# Tuning a nanobody against a bacterial Fe-S-oxidoreductase

The target is an Fe-S-oxidoreductase from Bacteroidota, or possibly one domain of it: MDLYADWQKNAKSKYKENQTFLKRLKKVKKGKQIDQIVNNADEDAFDKFDCLTCANCCKTISPVVTATDVKRIAKHFRMKETEVISEYMRVDSDGDYVMNRQPCPFLGADNYCSIYEARPKACREYPLTQNQGFNQRPALHARNTLTCPVVFHVVKELKDKL

The starting binder is a nanobody of 116 residues: EVQLQASGGGLVQAGGSLRLSCAASRSSSSIRYWGWYRQAPGKQRELVASIFRNGFTRYPDSVKGRFAISRDNAENTVYLQMNSLKPEDTAVYYCNTEYRHSKEFWGQGTQVTVSS

Modelled complex:
Amino acid sequence: MDLYADWQKNAKSKYKENQTFLKRLKKVKKGKQIDQIVNNADEDAFDKFDCLTCANCCKTISPVVTATDVKRIAKHFRMKETEVISEYMRVDSDGDYVMNRQPCPFLGADNYCSIYEARPKACREYPLTQNQGFNQRPALHARNTLTCPVVFHVVKELKDKL
Amino acid sequence: EVQLQASGGGLVQAGGSLRLSCAASRSSSSIRYWGWYRQAPGKQRELVASIFRNGFTRYPDSVKGRFAISRDNAENTVYLQMNSLKPEDTAVYYCNTEYRHSKEFWGQGTQVTVSS
């Protein structure tokens, strides 16, 4: 079963198990060892799975768009920043800019981001499996198992090797 | 780290062709994206071609139909074929790659000069 199919079938049913596992993992004082296992599993996942063709995060998540992101997007379109905001964004309940619709307004019919080179920092960093201290963010990674086949795979590999 | 070596620039007459290449110092199946950018004096750097891991390509309208990006995975090299060159294509051309998680590496530029 490929990564996408396994994730589609099992992510929701395994959520509580994965959440519990990740909470326990936070207490383990071998963060560097955990990060090495994560990095290897992450590389394996990206080798077997083309994350850029999945686009589930673009379809289901409203990422935060920073002021710096707006500047970069405006430069990309050769538009004013106020035009970028009014055309593509809204303010959420926390006062942050987010994309004004789901699926993301920049998700193309080809399932690729039309502003890939200018995409927000949140999109560049997602799903955050590369950051040091993986086990220090159990809630984040638990949620991301539900939206990203790569994160689900990484957690599965951690459970198998720990 | 990954080092990128861009080459193939030079002086060419308008209407001519030039082929740029950009070689990566390490192979990796994790390369998600290759990009070619250019920057003319006094202008902002702009994308002129990109190719994704699965072979999907994109071009801005200014070069579409004249430029073609391709890659050779065995040589860890990306190419930019530039045809029907115009004086406004004169710029320093840069290549970059993105690895998984948007880890980005840039090459030194190569000068392209198109005389009228």
């Amino acid at each position: 079963m490929d990564l996408y199919a396994d994730w589609q079938k099992n992510a929701k049913s395994k959520y509580k198990e994965n959440q519990t596992f990740l909470k326990r993992l936070k207490k383990v004082k071998k963060g560097k060892q955990i990060d090495q296992i994560v990095n290897n599993a992450d590389e394996d996942a990206f080798d077997k799975f083309d994350c850029l063709t999945c686009a589930n995060c673009c379809k289901t998540i409203s990422p935060v768009v920073t002021a710096t992101d707006v500047k970069r997007i405006a430069k990309h379109f050769r538009m004013k920043e106020t035009e970028v905001i009014s055309e593509y964004m809204r303010v959420d309940s926390d006062g942050d800019y987010v994309m004004n619709r789901q699926p993301c307004p920049f998700l193309g019919a080809d399932n690729y981001c039309s502003i890939y080179e200018a995409r927000p920092k949140a999109c560049r960093e997602y799903p955050l499996t590369q950051n040091q201290g993986f086990n220090q963010r159990p809630a984040l990674h638990a949620r991301n198992t539900l939206t990203c086949p790569v994160v689900f795979h990484v957690v599965k590999e951690l459970k198998d090797k720990l | 780290e990954v080092q990128l070596q861009a080459s193939g620039g030079g002086l060419v007459q308008a209407g001519g062709s030039l082929r740029l290449s950009c070689a990566a110092s390490r192979s990796s199946s994790s390369i998600r994206y290759w990009g070619w950018y250019r920057q003319a004096p006094g202008k902002q750097r702009e994308l002129v071609a990109s190719i994704f891991r699965n072979g999907f390509t994109r071009y801005p309208d200014s070069v579409k139909g004249r430029f073609a990006i391709s890659r050779d995975n065995a040589e860890n090299t990306v190419y930019l074929q530039m045809n029907s060159l115009k004086p406004e294509d004169t710029a320093v051309y840069y290549c970059n790659t993105e690895y998984r998680h948007s880890k980005e590496f840039w090459g030194q530029g190569t000068q392209v000069t198109v005389s009228s």

The site spans helices and loops of the target. An acidic stretch, with D42, E43 and D47, surrounds F46. Another part offers the tyrosines Y112 and Y116 alongside D110 and E117, followed by the basic R119 and R124 and a loop running through Q130. The nanobody meets this surface with its three binding loops, CDR1 to CDR3, and a little of its framework. Residues are numbered sequentially along each chain, not by an antibody scheme.

Each trial makes one swap in the parent, the best design so far. All structures and outcomes here are computed predictions, and none has been measured.

## Trial 1: N54->H

With N54->H in CDR2, the modelled interface deteriorates. Asparagine forms a hydrogen bond with the target's Y112, whereas histidine gives up that bond and rests against the target's L52. Some CDR3 contacts disappear too. The new contact seems a poor trade for the polar one, and the parent stays.

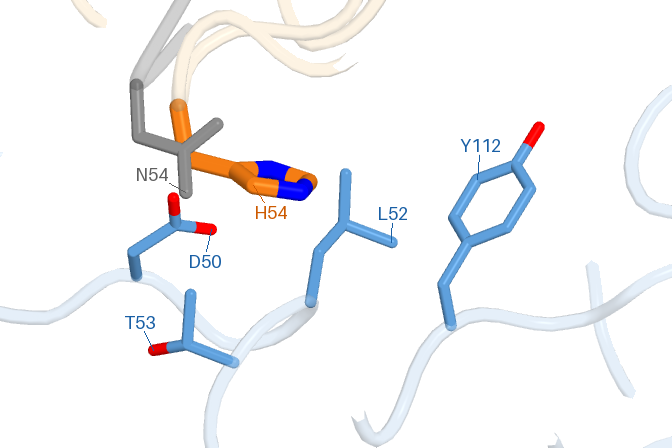
N54->H, with the old side chain in gray, the new one in orange, and target residues D50, L52, T53 and Y112 in blue. Here and below, any dashes link polar atoms that lie close in one sampled model; the text goes by what most predictions agree on, which may be fewer bonds.

## Trial 2: F56->L

The CDR2 swap F56->L is expected to give a stronger binder. Phenylalanine lies against the target's D110 and Y112, while leucine touches only Y112. Elsewhere, the binder's N54 settles against Y112, and its S30 gains a backbone hydrogen bond to the target's D47. A smaller hydrophobic side chain may let the loops seat better. L56 is carried forward.

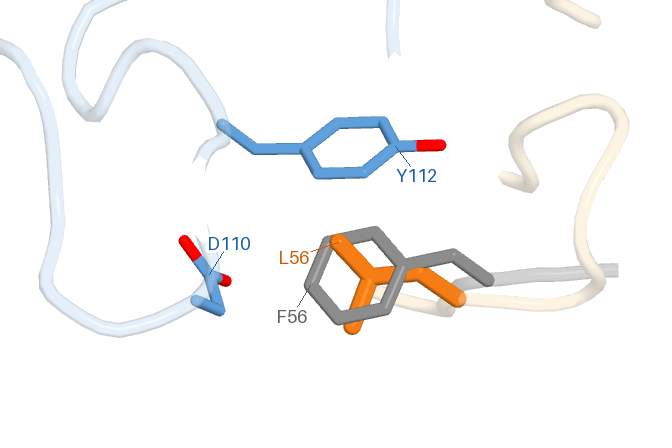
F56->L beside the target's D110 and Y112.

## Trial 3: E98->D

When E98->D shortens an acid in CDR3, the modelled interaction gets weaker. Glutamate hydrogen-bonds to the target's Y116 and forms salt bridges with its R119 and R124. Aspartate holds Y116 and R119 but loses R124, probably because it is one carbon shorter. Other contacts shift both ways, with the binder's R100 gaining and its Q44, H101 and S102 losing. E98 stays.

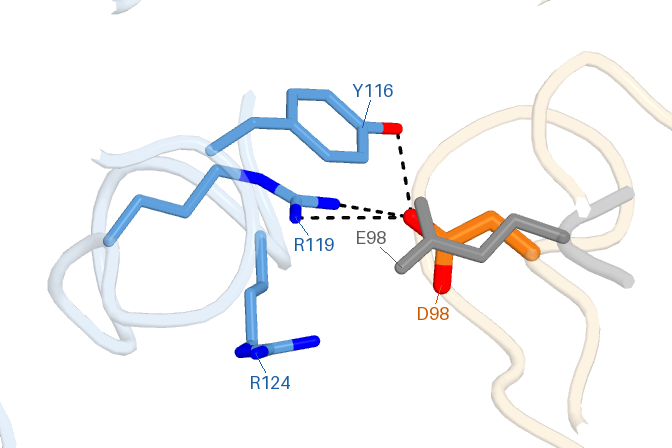
E98->D with the target's Y116, R119 and R124.

## Trial 4: S102->V

S102->V, also in CDR3, makes the modelled interface deteriorate. Serine hydrogen-bonds to the target's R119 and to the backbone of its R124. Valine makes neither bond and instead leans on the target's E125 and Q130. Its branched side chain may keep the loop from approaching R124 closely. The parent is unchanged.

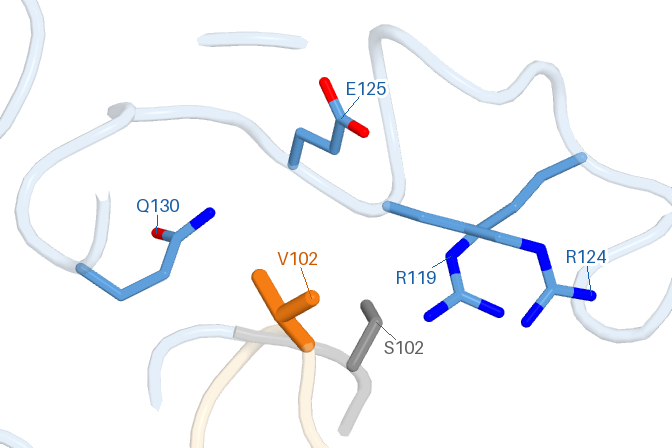
S102->V among target residues R119, R124, E125 and Q130.

## Trial 5: S102->I

The design carrying S102->I is expected to be a weaker binder than the parent. Isoleucine sits against the target's R124 and E125, but serine's hydrogen bonds are again missing. Added nonpolar surface apparently does not make up for them in this charged patch, so the swap is dropped.

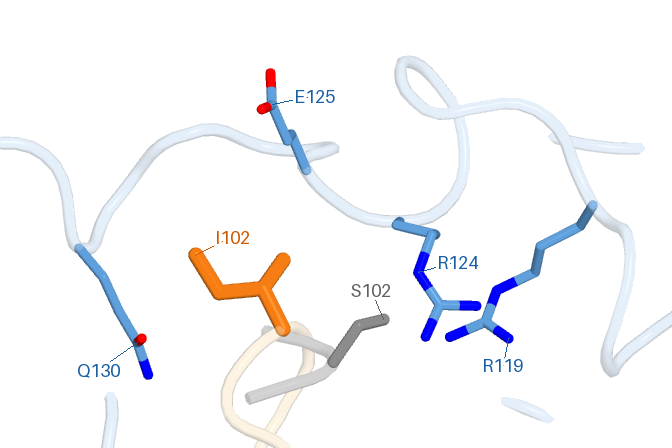
S102->I among target residues R119, R124, E125 and Q130.

## Trial 6: R53->M

After R53->M in CDR2, the modelled interaction gets much weaker. Arginine donates hydrogen bonds to the target's backbone at F46 and D47 and also touches its D50. Methionine keeps the D50 contact, but its side chain has no donor. The binder's S30, R32 and Q44 lose hydrogen bonds as well, which suggests that R53 helps position the whole nanobody. Arginine stays.

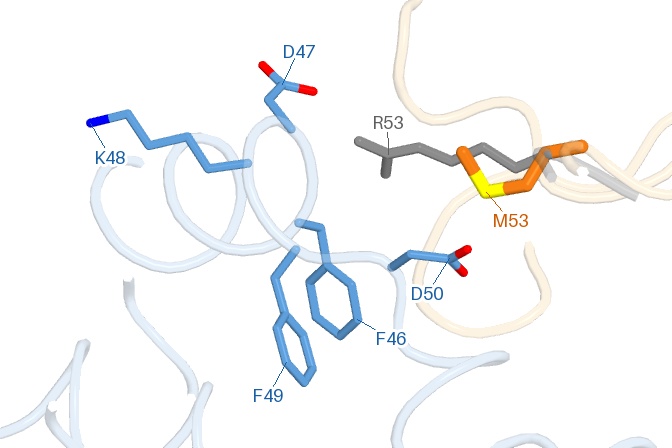
R53->M next to the target's F46, D47, K48, F49 and D50.

## Trial 7: S30->D

S30->D puts an acid in CDR1, and the modelled interface deteriorates. Serine hydrogen-bonds to the target's D47 through both backbone and side chain. Aspartate loses those bonds and brings a negative charge close to the target's E43 and D47, where repulsion is likely. The swap is discarded.

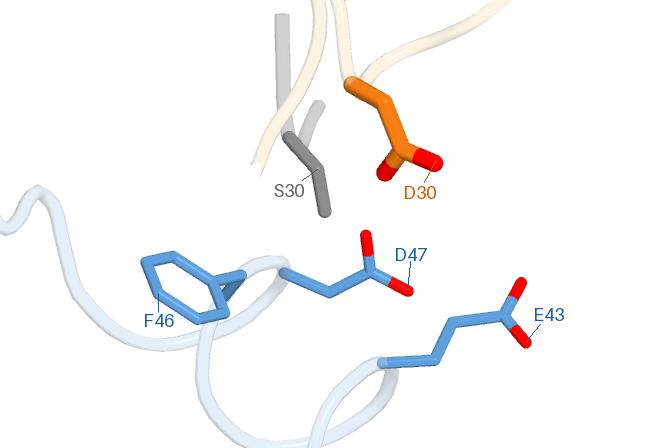
S30->D near the target's E43, F46 and D47.

## Trial 8: S30->K

With the opposite charge, S30->K, the design is expected to be a weaker binder. Lysine does form a salt bridge with the target's E43. However, serine's bonds to the target's D47 vanish, as does the one from the binder's neighboring S29. Since both charges fare worse, hydrogen bonding to D47 seems to matter more here than charge matching. S30 remains.

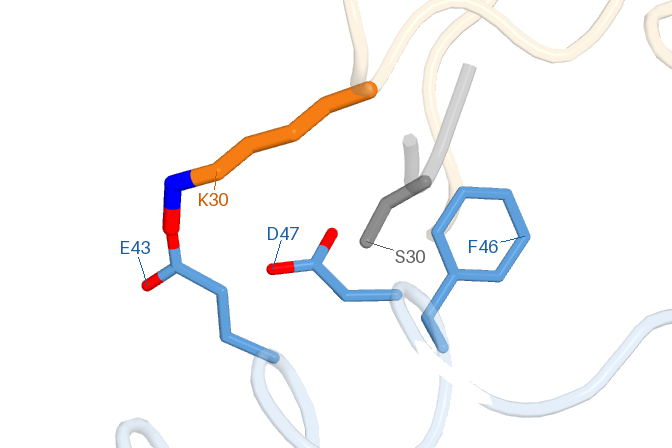
S30->K near the target's E43, F46 and D47.

## Trial 9: N54->L

Back in CDR2, N54->L makes the modelled interaction weaker. Asparagine both touches and hydrogen-bonds to the target's Y112, while leucine leaves that tyrosine and contacts the target's D50. As with histidine, losing the Y112 bond is a plausible cause. The parent stands.

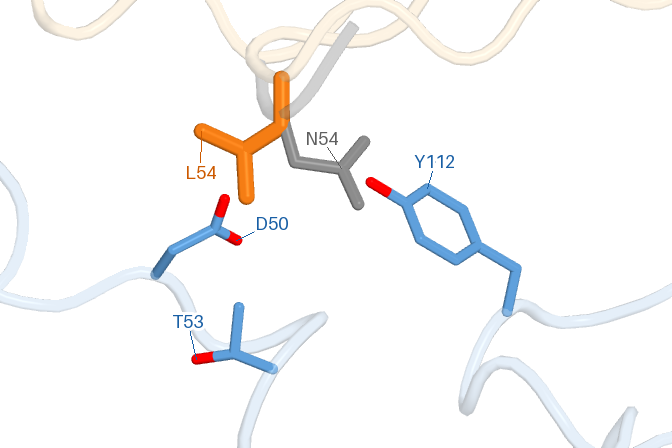
N54->L with target residues D50, T53 and Y112.

## Trial 10: S102->K

Under S102->K, the modelled interface deteriorates. Lysine lies along the target's R124 and reaches the backbone of its Y126 with a hydrogen bond, but lacks serine's bonds to R119 and the R124 backbone. The binder's R100 also loses its polar links to the target's N39 and D42, hinting that the long side chain displaces CDR3. Lysine is not kept.

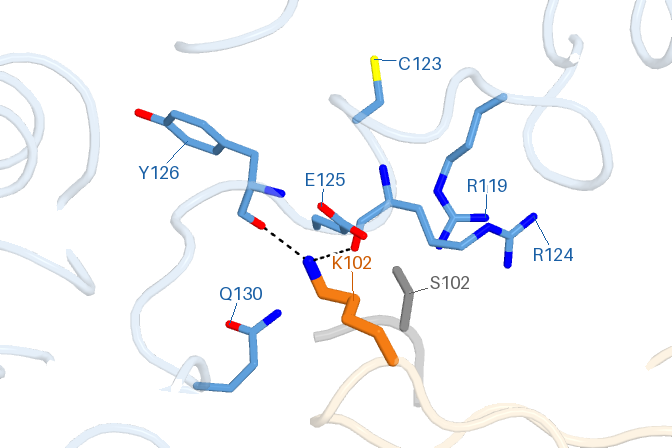
S102->K amid the target's R119, C123, R124, E125, Y126 and Q130.

## Trial 11: S102->G

S102->G removes the side chain altogether, and the modelled interaction gets stronger. Glycine bonds backbone to backbone with the target's R124, and the binder's H101 gains a hydrogen bond to the target's backbone at E125. Serine's bond to the target's R119 is gone here too, so that loss alone cannot explain valine, isoleucine and lysine. More likely, this position needs a residue small enough to let the two backbones meet. G102 joins the parent.

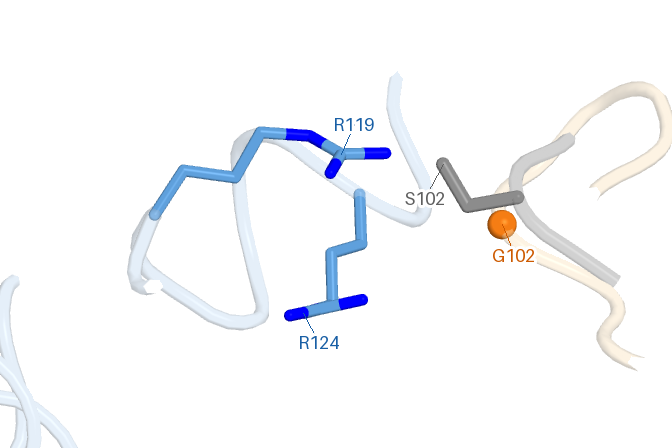
S102->G beside the target's R119 and R124.

## Trial 12: S29->D

In CDR1, S29->D leaves the modelled interface about the same. In this parent, serine only grazes the target's D47, and aspartate does likewise. The position seems too loosely engaged for the charge to cost what it does at position 30. The parent keeps S29.

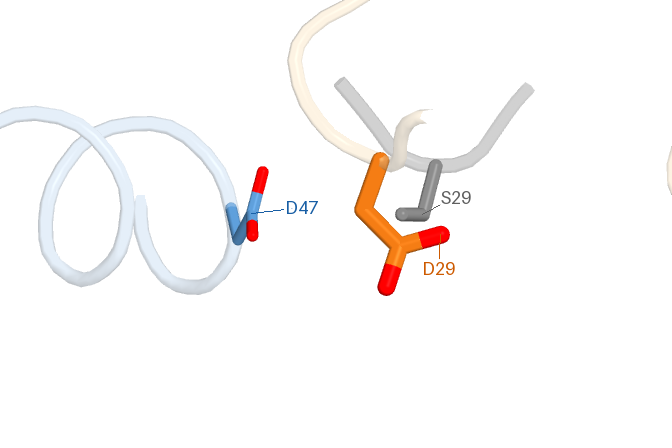
S29->D and the target's D47.

## Trial 13: F52->L

F52->L in CDR2 is expected to produce a much weaker binder. Phenylalanine rests against the target's Y112 and Y116. Leucine still touches both, along with the target's own L52, so the contacts alone do not explain the drop. A broad, flat ring may fill the space by the tyrosines better than a branched chain can. F52 is retained.

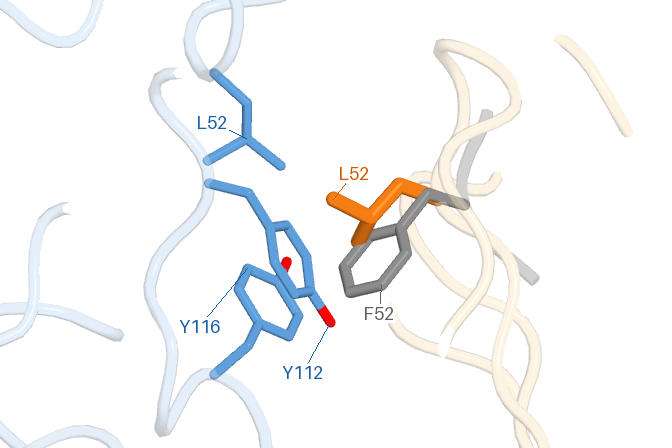
The binder's F52->L with the target's L52, Y112 and Y116.

## Trial 14: N54->S

With N54->S, the modelled interface improves. Serine gives up asparagine's close packing against the target's Y112 but preserves the hydrogen bond, and the binder's R53 gains contact with the target's D50. Taken with histidine and leucine, this suggests that the position favors a compact polar group that can still bond to Y112. S54 is carried forward.

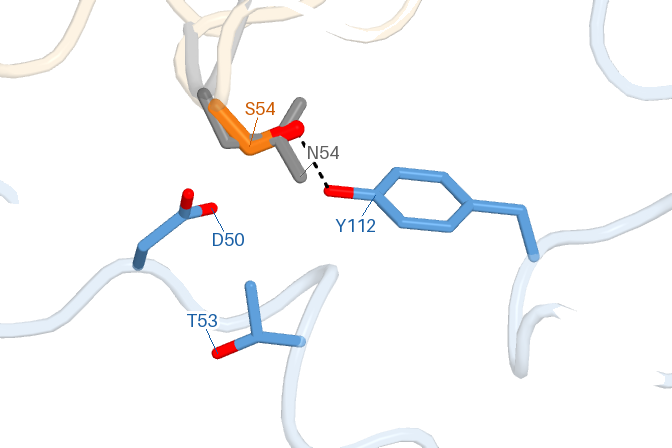
N54->S with target residues D50, T53 and Y112.

## Trial 15: L56->S

Following L56->S, the modelled interaction gets far weaker. Serine still touches the target's Y112 but offers much less nonpolar surface than leucine. The binder's R53 and H101 also lose packing against the target's D50 and T129, respectively. Smaller is evidently not always better: leucine may cover the tyrosine well without phenylalanine's bulk. L56 stays.

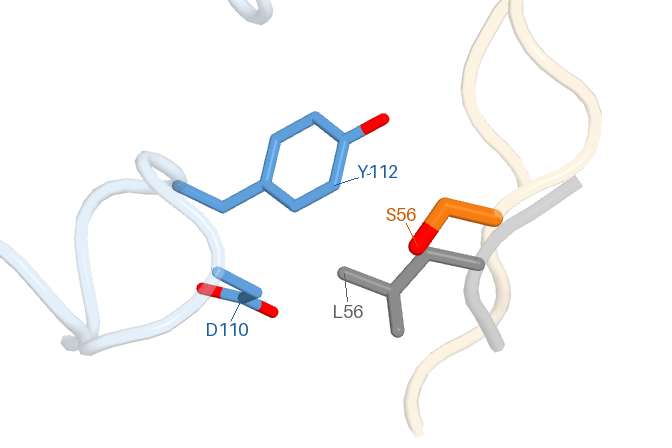
L56->S beside the target's D110 and Y112.

## Trial 16: Y99->L

The CDR3 swap Y99->L is expected to bind about as well as the parent. Neither side chain makes lasting contact with the target, which fits the neutral result, although the binder's R53 does slip away from the target's D50. The parent keeps Y99.

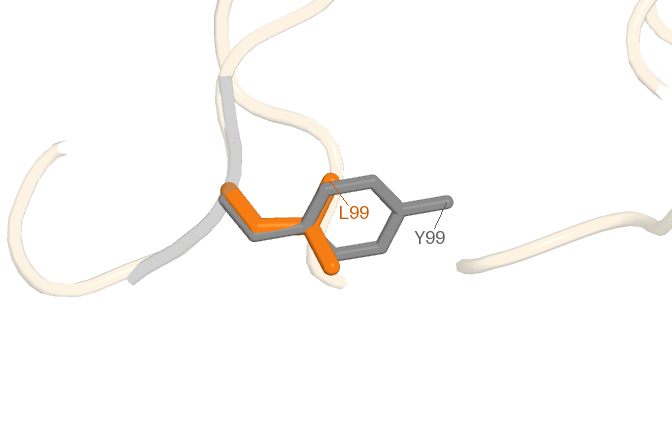
Y99->L, with no target residue close enough to be drawn.

## The resulting design

The best design comes from trial 14 and combines F56->L, S102->G and N54->S. Its interface is predicted with confidence, and it is expected to be a much stronger binder than the starting nanobody.

Its sequence is: EVQLQASGGGLVQAGGSLRLSCAASRSSSSIRYWGWYRQAPGKQRELVASIFRSGLTRYPDSVKGRFAISRDNAENTVYLQMNSLKPEDTAVYYCNTEYRHGKEFWGQGTQVTVSS

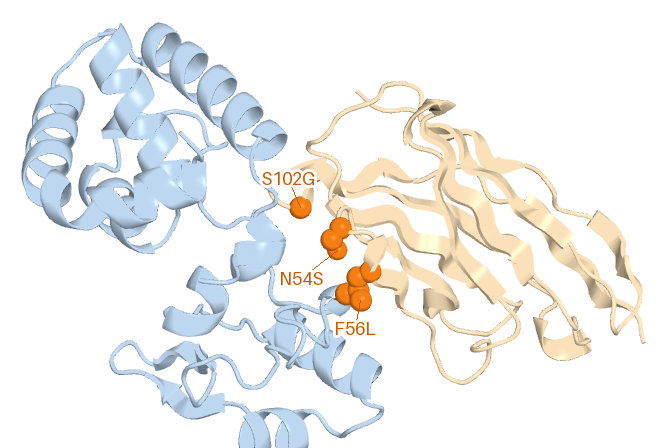
The whole final complex, with the target in pale blue, the binder in pale orange, and side chains that differ from the start as orange spheres.

## What this target wants from a binder

Around the target's Y112 and Y116, the predictions favor a closely fitted CDR2: an aromatic ring at 52, a small hydrogen-bonding residue at 54 and a medium-sized hydrophobic one at 56. Along the acidic stretch, they favor the binder's R53, which bonds to the target's backbone at F46 and D47, and a neutral serine at binder position 30.

In CDR3, they prefer glutamate to aspartate at 98, facing the target's Y116 and R119, and glycine at 102, against the target's R124 backbone. The binder's Y33, R58, R100 and H101 also carry the modelled interface, though no trial tests them. Positions 29 and 99 each tolerate the one swap tried.

The changes to avoid, by these predictions, are bulk at 102, either charge at 30, and residues at 54 that abandon the bond to the target's Y112. The largest predicted losses come from removing the ring at 52, the hydrogen-bond donors at 53 or the hydrophobic side chain at 56.